# Reading a nanobody interface on a four helix bundle

The starting design is a nanobody (VHH) of 122 residues, modelled against a bacterial four helix bundle protein. Every structure and effect described here comes from computation, and none from measurement.

Target sequence: MKPHQNLEVWKQSFALVKKLYILTSTFPLEERFGLISQIRRACTSIPVNIAEGAARRSDKELQQFLYIALGSASELDTLLLLATELNFLSAKEFELISIDLDSIFKLLLGFINMVKKRIKV

Starting nanobody: QVQLQESGGGLVQAGGSLRLSCAVSGSTVIPDIMGWYRQAPGKQREFVASITKGGFEFYRDSVKGRFTISRDNAKNTVYLQMNSLKPEDTAVYYCNAAYTYRGGGRKTYEYWGQGTQVTVSS

Backbone model:
């Protein structure tokens, strides 16, 4: 098992990608290169950047990748809200996905704070 | 016409278990999403767990690892297995079912049960 695979934030973000690939497959086909593509890119970026950071030797590099993952989580939140406003997601679907995404936000912030403390004295 | 009937609530000591059931009647159509919400006295109703027709599960953070949602589509029924119960789990538990229609802007119709009381004593 690789180091990042023991991380709860990686596990949850990886599971969210699977949910969003299935969910976005129900969007209108004209969104294939629009919101479908953008949501899938943003959500896959989260676990990929966590894994990249976990493979680095220094805490400063780890922090950089965790901030990239946090930025992707924020982008995803905005895209999902937009998809809901455009009626590609129901309010109920957005509520459920937001439960998972909020947990990922909390875990990312906690991880970033822990790493920041290791860098600073 | 769609009606939801909860059962399985009751009084249990902390650390105990309960299994809630919710049966859908008045329709043979399977809801797209079924789930559980709860409301303690003086508090807002809060999300507990949901499961989609395809089997994706969602949990409130405070119940992850303790509660398990499942559904039996043949019986049009959803279940909530509640283990390691704590006094803060005391609430009325409401079943929720959502039907989503894609024509006309992905419209969702929600139905609620009348609730079942869960009381966890210390």

Residues are numbered sequentially along each chain, not by an antibody scheme.

The nanobody meets the helices with both its binding loops (CDRs) and its framework. Its Ile33, Phe47, Ser50 and Phe58 gather around target Leu96, while its Phe56 and Glu57 lie against the helix carrying target Lys19. Target Lys92 forms hydrogen bonds with binder Tyr37 and Asn96 and a salt bridge with binder Glu110. In CDR3, Arg102 and Arg106 hydrogen-bond to target Thr26, and Arg106 also lies along the target loop from Asn87 to Ser90.

Each variant is compared with its parent, the best design up to that point.

## CDR2 against the helices

The first variant carries Phe56Met in CDR2, and computed binding goes up. Phenylalanine rests against target Lys19 and Ile22; methionine keeps both and also reaches Leu23. A flexible, nonpolar side chain probably follows this helix surface better than a rigid ring does. The gain comes even though binder Arg106 loses its hydrogen bond to target Thr26, and Met56 is carried forward.

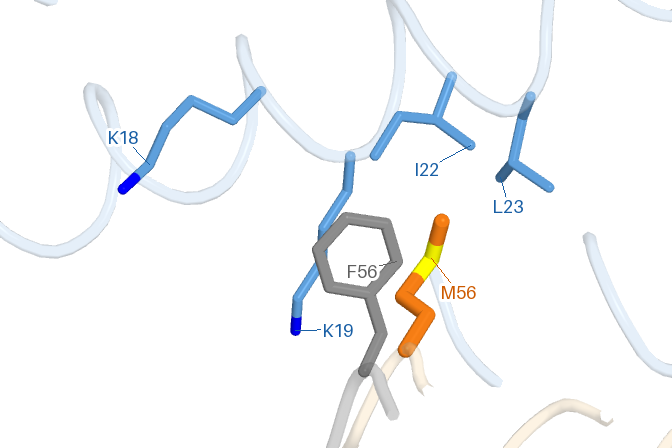
Phe56Met, with the old side chain in gray, the new one in orange, and target Lys18, Lys19, Ile22 and Leu23 in blue. The close-ups each come from a single predicted structure, whose polar contacts are dashed; only those that persist from model to model count as bonds in the text.

Two residues along, Phe58Leu sends computed binding sharply down. In the parent, the ring spans target Lys19 on one helix and Leu96, Ile97 and Asp100 on another. With leucine, the nanobody has no reliable predicted placement, so there are no new contacts to read. Leucine is also hydrophobic, which suggests that the ring's size or flat shape matters. The parent keeps Phe58.

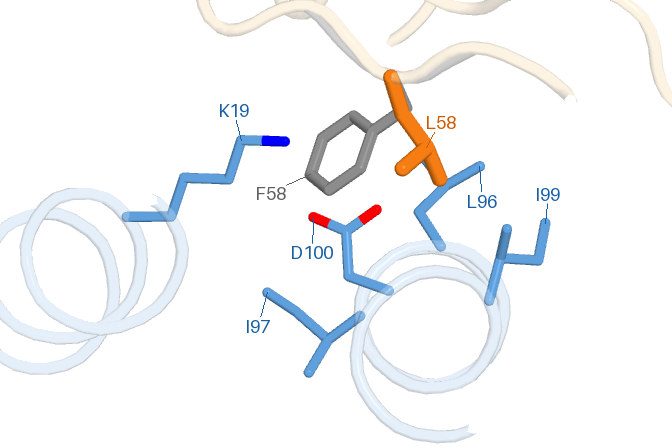
Phe58Leu, overlaid on the parent's pose, with target Lys19, Leu96, Ile97, Ile99 and Asp100.

## CDR3 near target Ser90 and Lys92

With Ala98Lys, computed binding falls steeply. The parent's alanine only grazes target Lys92, and the variant cannot be positioned with confidence. A plausible reading is that a long, positive side chain both crowds and repels the target lysine, which already has binder partners around it. Ala98 stays.

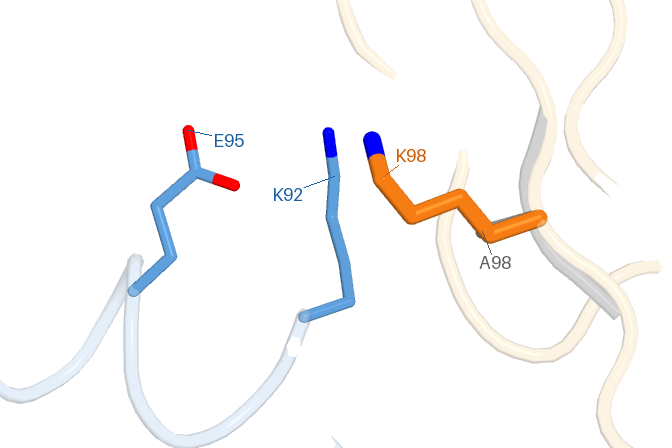
Ala98Lys, overlaid on the parent's pose, with target Lys92 and Glu95.

Thr100Ile, in the same loop, raises computed binding. Threonine touches target Ser90, whereas isoleucine lies against both Ser90 and Glu93. Both side chains branch at the beta carbon, so the mutation may preserve the local backbone while adding nonpolar surface. Even a charged residue such as glutamate has a hydrocarbon stem that can accept this kind of contact. The parent now carries Met56 and Ile100.

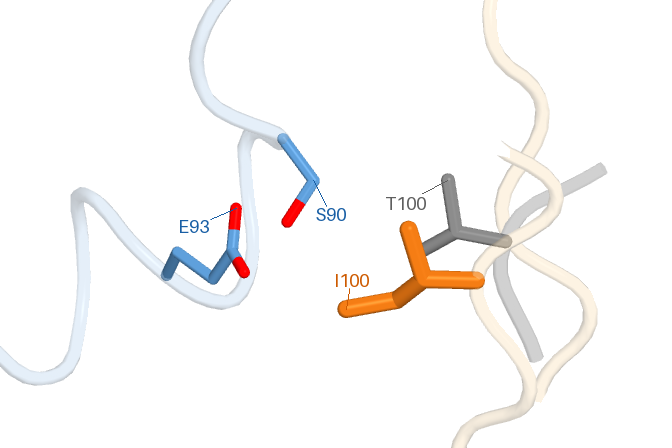
Thr100Ile beside target Ser90 and Glu93.

## Side chains in CDR1 and CDR2

After Ile30Ser in CDR1, computed binding is about the same. Neither residue makes lasting contact with the target, which probably explains why a swap from hydrophobic to small and polar matters so little. The mutation is not kept.

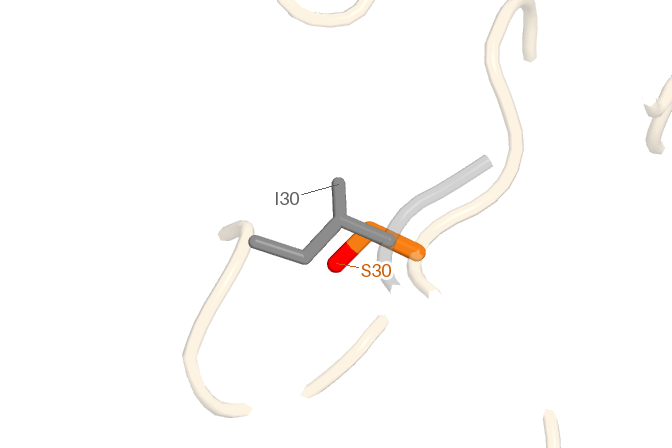
Ile30Ser, with no target residue near enough to draw.

Tyr59Ile in CDR2 also leaves computed binding essentially level. The tyrosine just brushes target Ile99, and isoleucine has no steady partner, so little seems to be at stake. Being next to Phe58 in sequence does not give a residue the same role in the interface. The parent retains Tyr59.

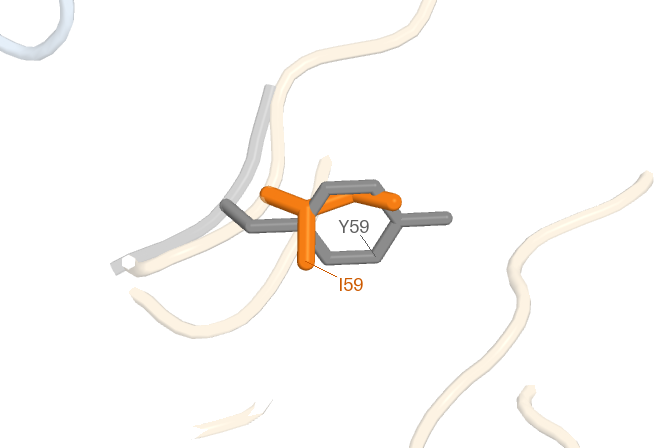
Tyr59Ile, with no target residue within drawing range.

## Facing target Lys92 and Leu96

Lengthening a CDR3 amide through Asn96Gln makes no appreciable difference to computed binding. Glutamine hydrogen-bonds to target Lys92, as asparagine does. Elsewhere, binder Tyr37 loses its hydrogen bond to target Glu95, and binder Glu110 its salt bridge with Lys92. The contacts do not explain why these losses cost so little. Asn96 remains.

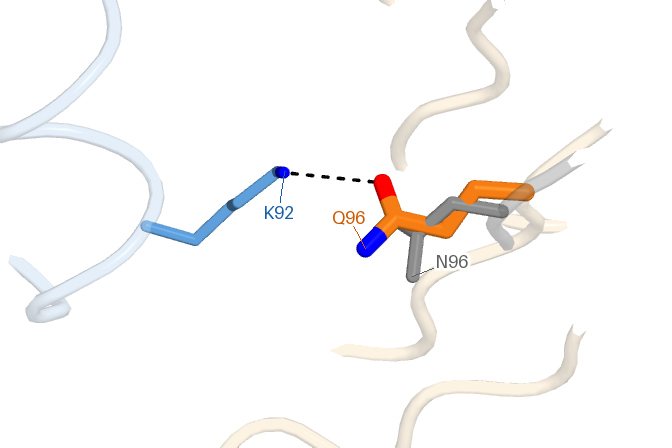
Asn96Gln next to target Lys92.

The next variant has Ser50Val in CDR2, and computed binding drops a long way. Serine sits against target Leu96, but valine meets target Leu82, with the nanobody in a different pose. The original arrangement may have no room for a branched side chain here. A hydrophobic neighbor on the target is thus no guarantee that a more hydrophobic residue will help, and the parent keeps Ser50.

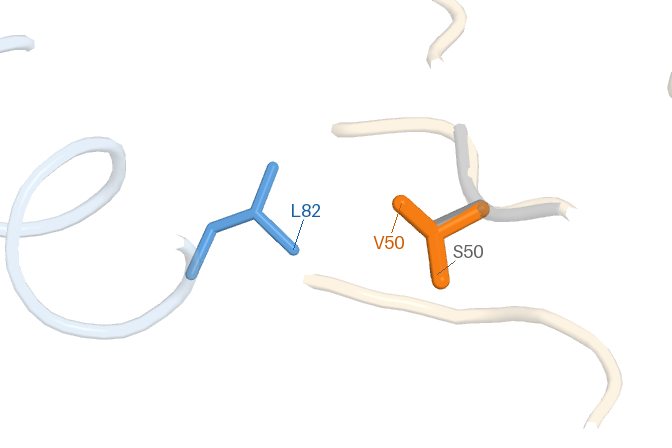
Ser50Val, with the parent overlaid on the variant's pose and target Leu82 drawn.

## CDR2 beside target Ile22

Gly54Ser holds computed binding roughly steady. Glycine has no persistent target contact, and serine makes only a glancing one with Ile22. Meanwhile binder Ala98, which in this parent rests against target Lys92, loses that contact. These small changes may offset each other or may simply carry little weight. Gly54 is retained.

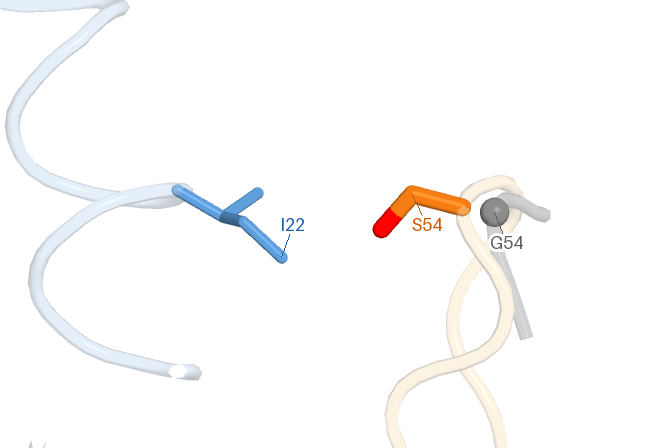
Gly54Ser near target Ile22.

Under Met56Tyr, computed binding goes far down. Methionine lies along target Lys19, Ile22 and Leu23, while the tyrosine variant yields no trustworthy pose. An aromatic ring alone cannot be the explanation, because the starting design accommodates phenylalanine. The likelier culprit is tyrosine's hydroxyl, which adds length and polarity against a largely nonpolar patch. Met56 stays.

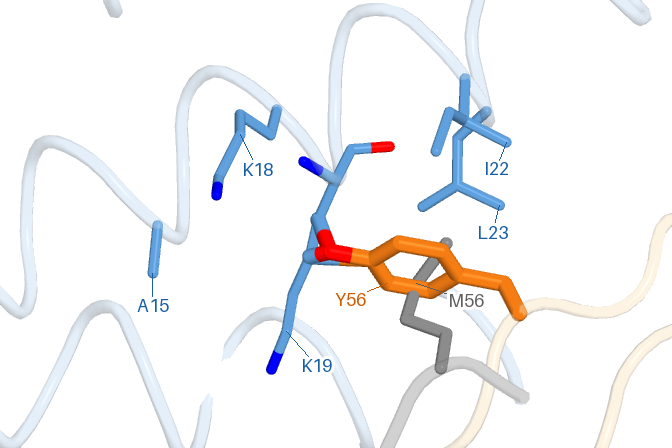
Met56Tyr with target Ala15, Lys18, Lys19, Ile22 and Leu23.

## CDR3 and target Glu93

Arg102Leu lowers computed binding by a wide margin. The arginine, which meets target Thr26 in the starting design, forms a salt bridge with target Glu93 in the current parent. Leucine finds no stable contact, and the nanobody shifts. Packing is also lost between binder Ala98 and target Lys92, binder Ile100 and target Ser90, and binder Arg106 and target Phe88. The charge pair therefore appears to help hold much of CDR3 in place, and Arg102 is kept.

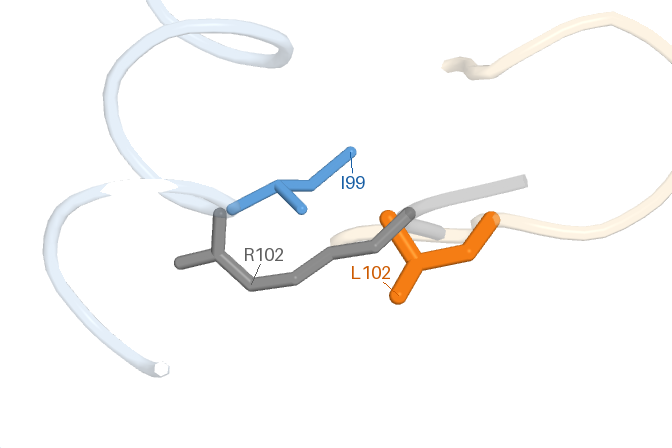
Arg102Leu, with the parent overlaid on the variant's pose and target Ile99 drawn.

## CDR2 between target Lys19 and Asp100

Phe58Gly removes a side chain entirely, and computed binding plunges. Glycine has nothing to replace the ring's contacts with target Lys19, Leu96, Ile97 and Asp100, and no dependable pose emerges. An empty space in the interface and a looser backbone could both contribute. The parent is unchanged.

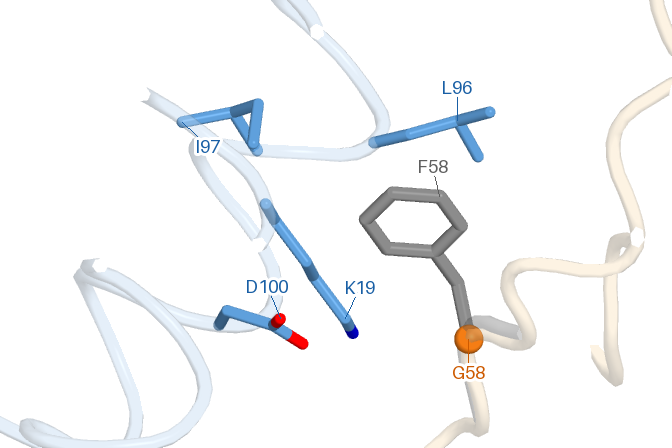
Phe58Gly, overlaid on the parent's pose, with target Lys19, Leu96, Ile97 and Asp100.

At the same position, Phe58Ile brings a large fall in computed binding. The nanobody's placement is again uncertain. Isoleucine supplies hydrophobic bulk, but its short, branched shape probably cannot bridge the helices as the ring does. Phe58 remains.

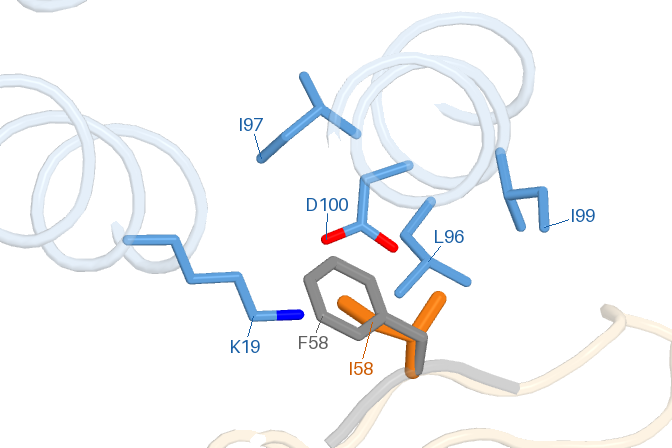
Phe58Ile, overlaid on the parent's pose, with target Lys19, Leu96, Ile97, Ile99 and Asp100.

Phe58Leu is now tried in the parent that carries Ile100, and computed binding once more goes steeply down. As before, the ring's contacts give way to a complex that cannot be modelled with confidence. The gain in CDR3 evidently does not make up for losing the phenylalanine, so the mutation is discarded.

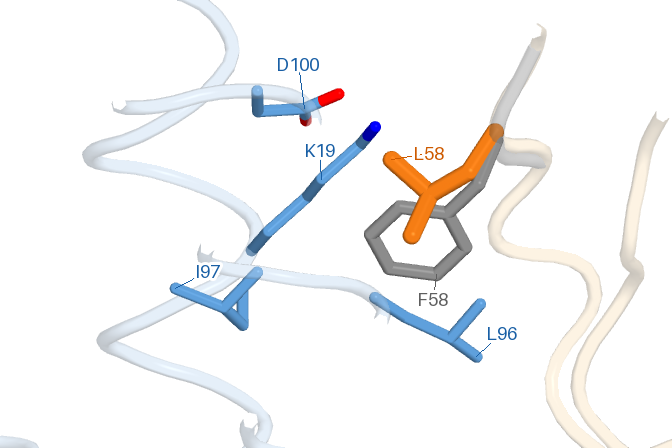
Phe58Leu, overlaid on the pose of the Ile100 parent, with target Lys19, Leu96, Ile97 and Asp100.

With Glu57Gln, computed binding goes down. Both residues hydrogen-bond to target Lys19 through their backbone, so the direct contacts do not account for the decline. Glutamate's negative charge might attract the lysine at longer range, but that is only an inference. The parent keeps Glu57.

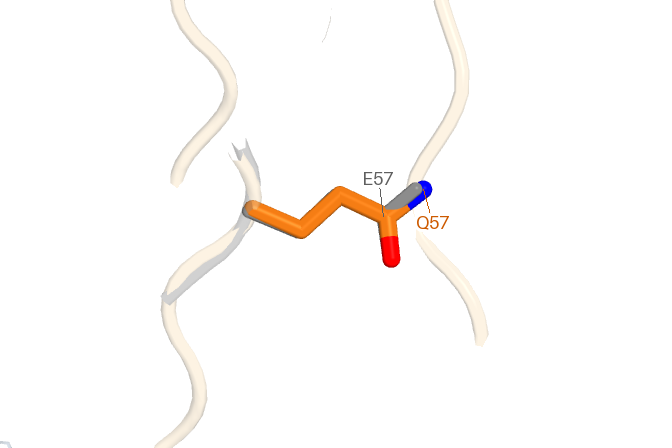
Glu57Gln, with no target residue close enough to be shown.

## What the target wants from a binder

The best design carries Phe56Met and Thr100Ile. Its computed binding is far above that of the starting design, and its interface is predicted with confidence.

Final nanobody: QVQLQESGGGLVQAGGSLRLSCAVSGSTVIPDIMGWYRQAPGKQREFVASITKGGMEFYRDSVKGRFTISRDNAKNTVYLQMNSLKPEDTAVYYCNAAYIYRGGGRKTYEYWGQGTQVTVSS

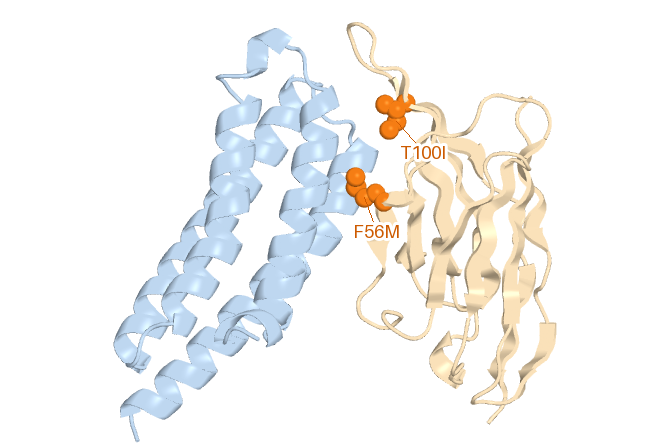
The whole final complex, with the target in pale blue, the nanobody in pale orange, and the side chains from Phe56Met and Thr100Ile as orange spheres.

The predictions favor a phenylalanine at binder position 58, bridging target Lys19 and the helix around Leu96; leucine, isoleucine and glycine cannot stand in for it. At position 56 they favor a flexible, nonpolar side chain that reaches target Leu23, with methionine ahead of phenylalanine and tyrosine far behind methionine. In CDR3 they favor isoleucine at 100, against target Ser90 and Glu93, and arginine at 102, pairing with Glu93. The best design also retains the polar partners of target Lys92, namely binder Tyr37, Asn96 and Glu110, although glutamine is tolerated at 96.

The predictions argue against replacing the binder's small Ser50 with a branched valine, placing a lysine at 98 beside target Lys92, or neutralizing binder Glu57. The mutations tried at binder positions 30, 54 and 59, which scarcely meet the target, make little difference. Computed binding rises where a residue already at the interface extends its nonpolar contact while the aromatic and charged anchors are kept.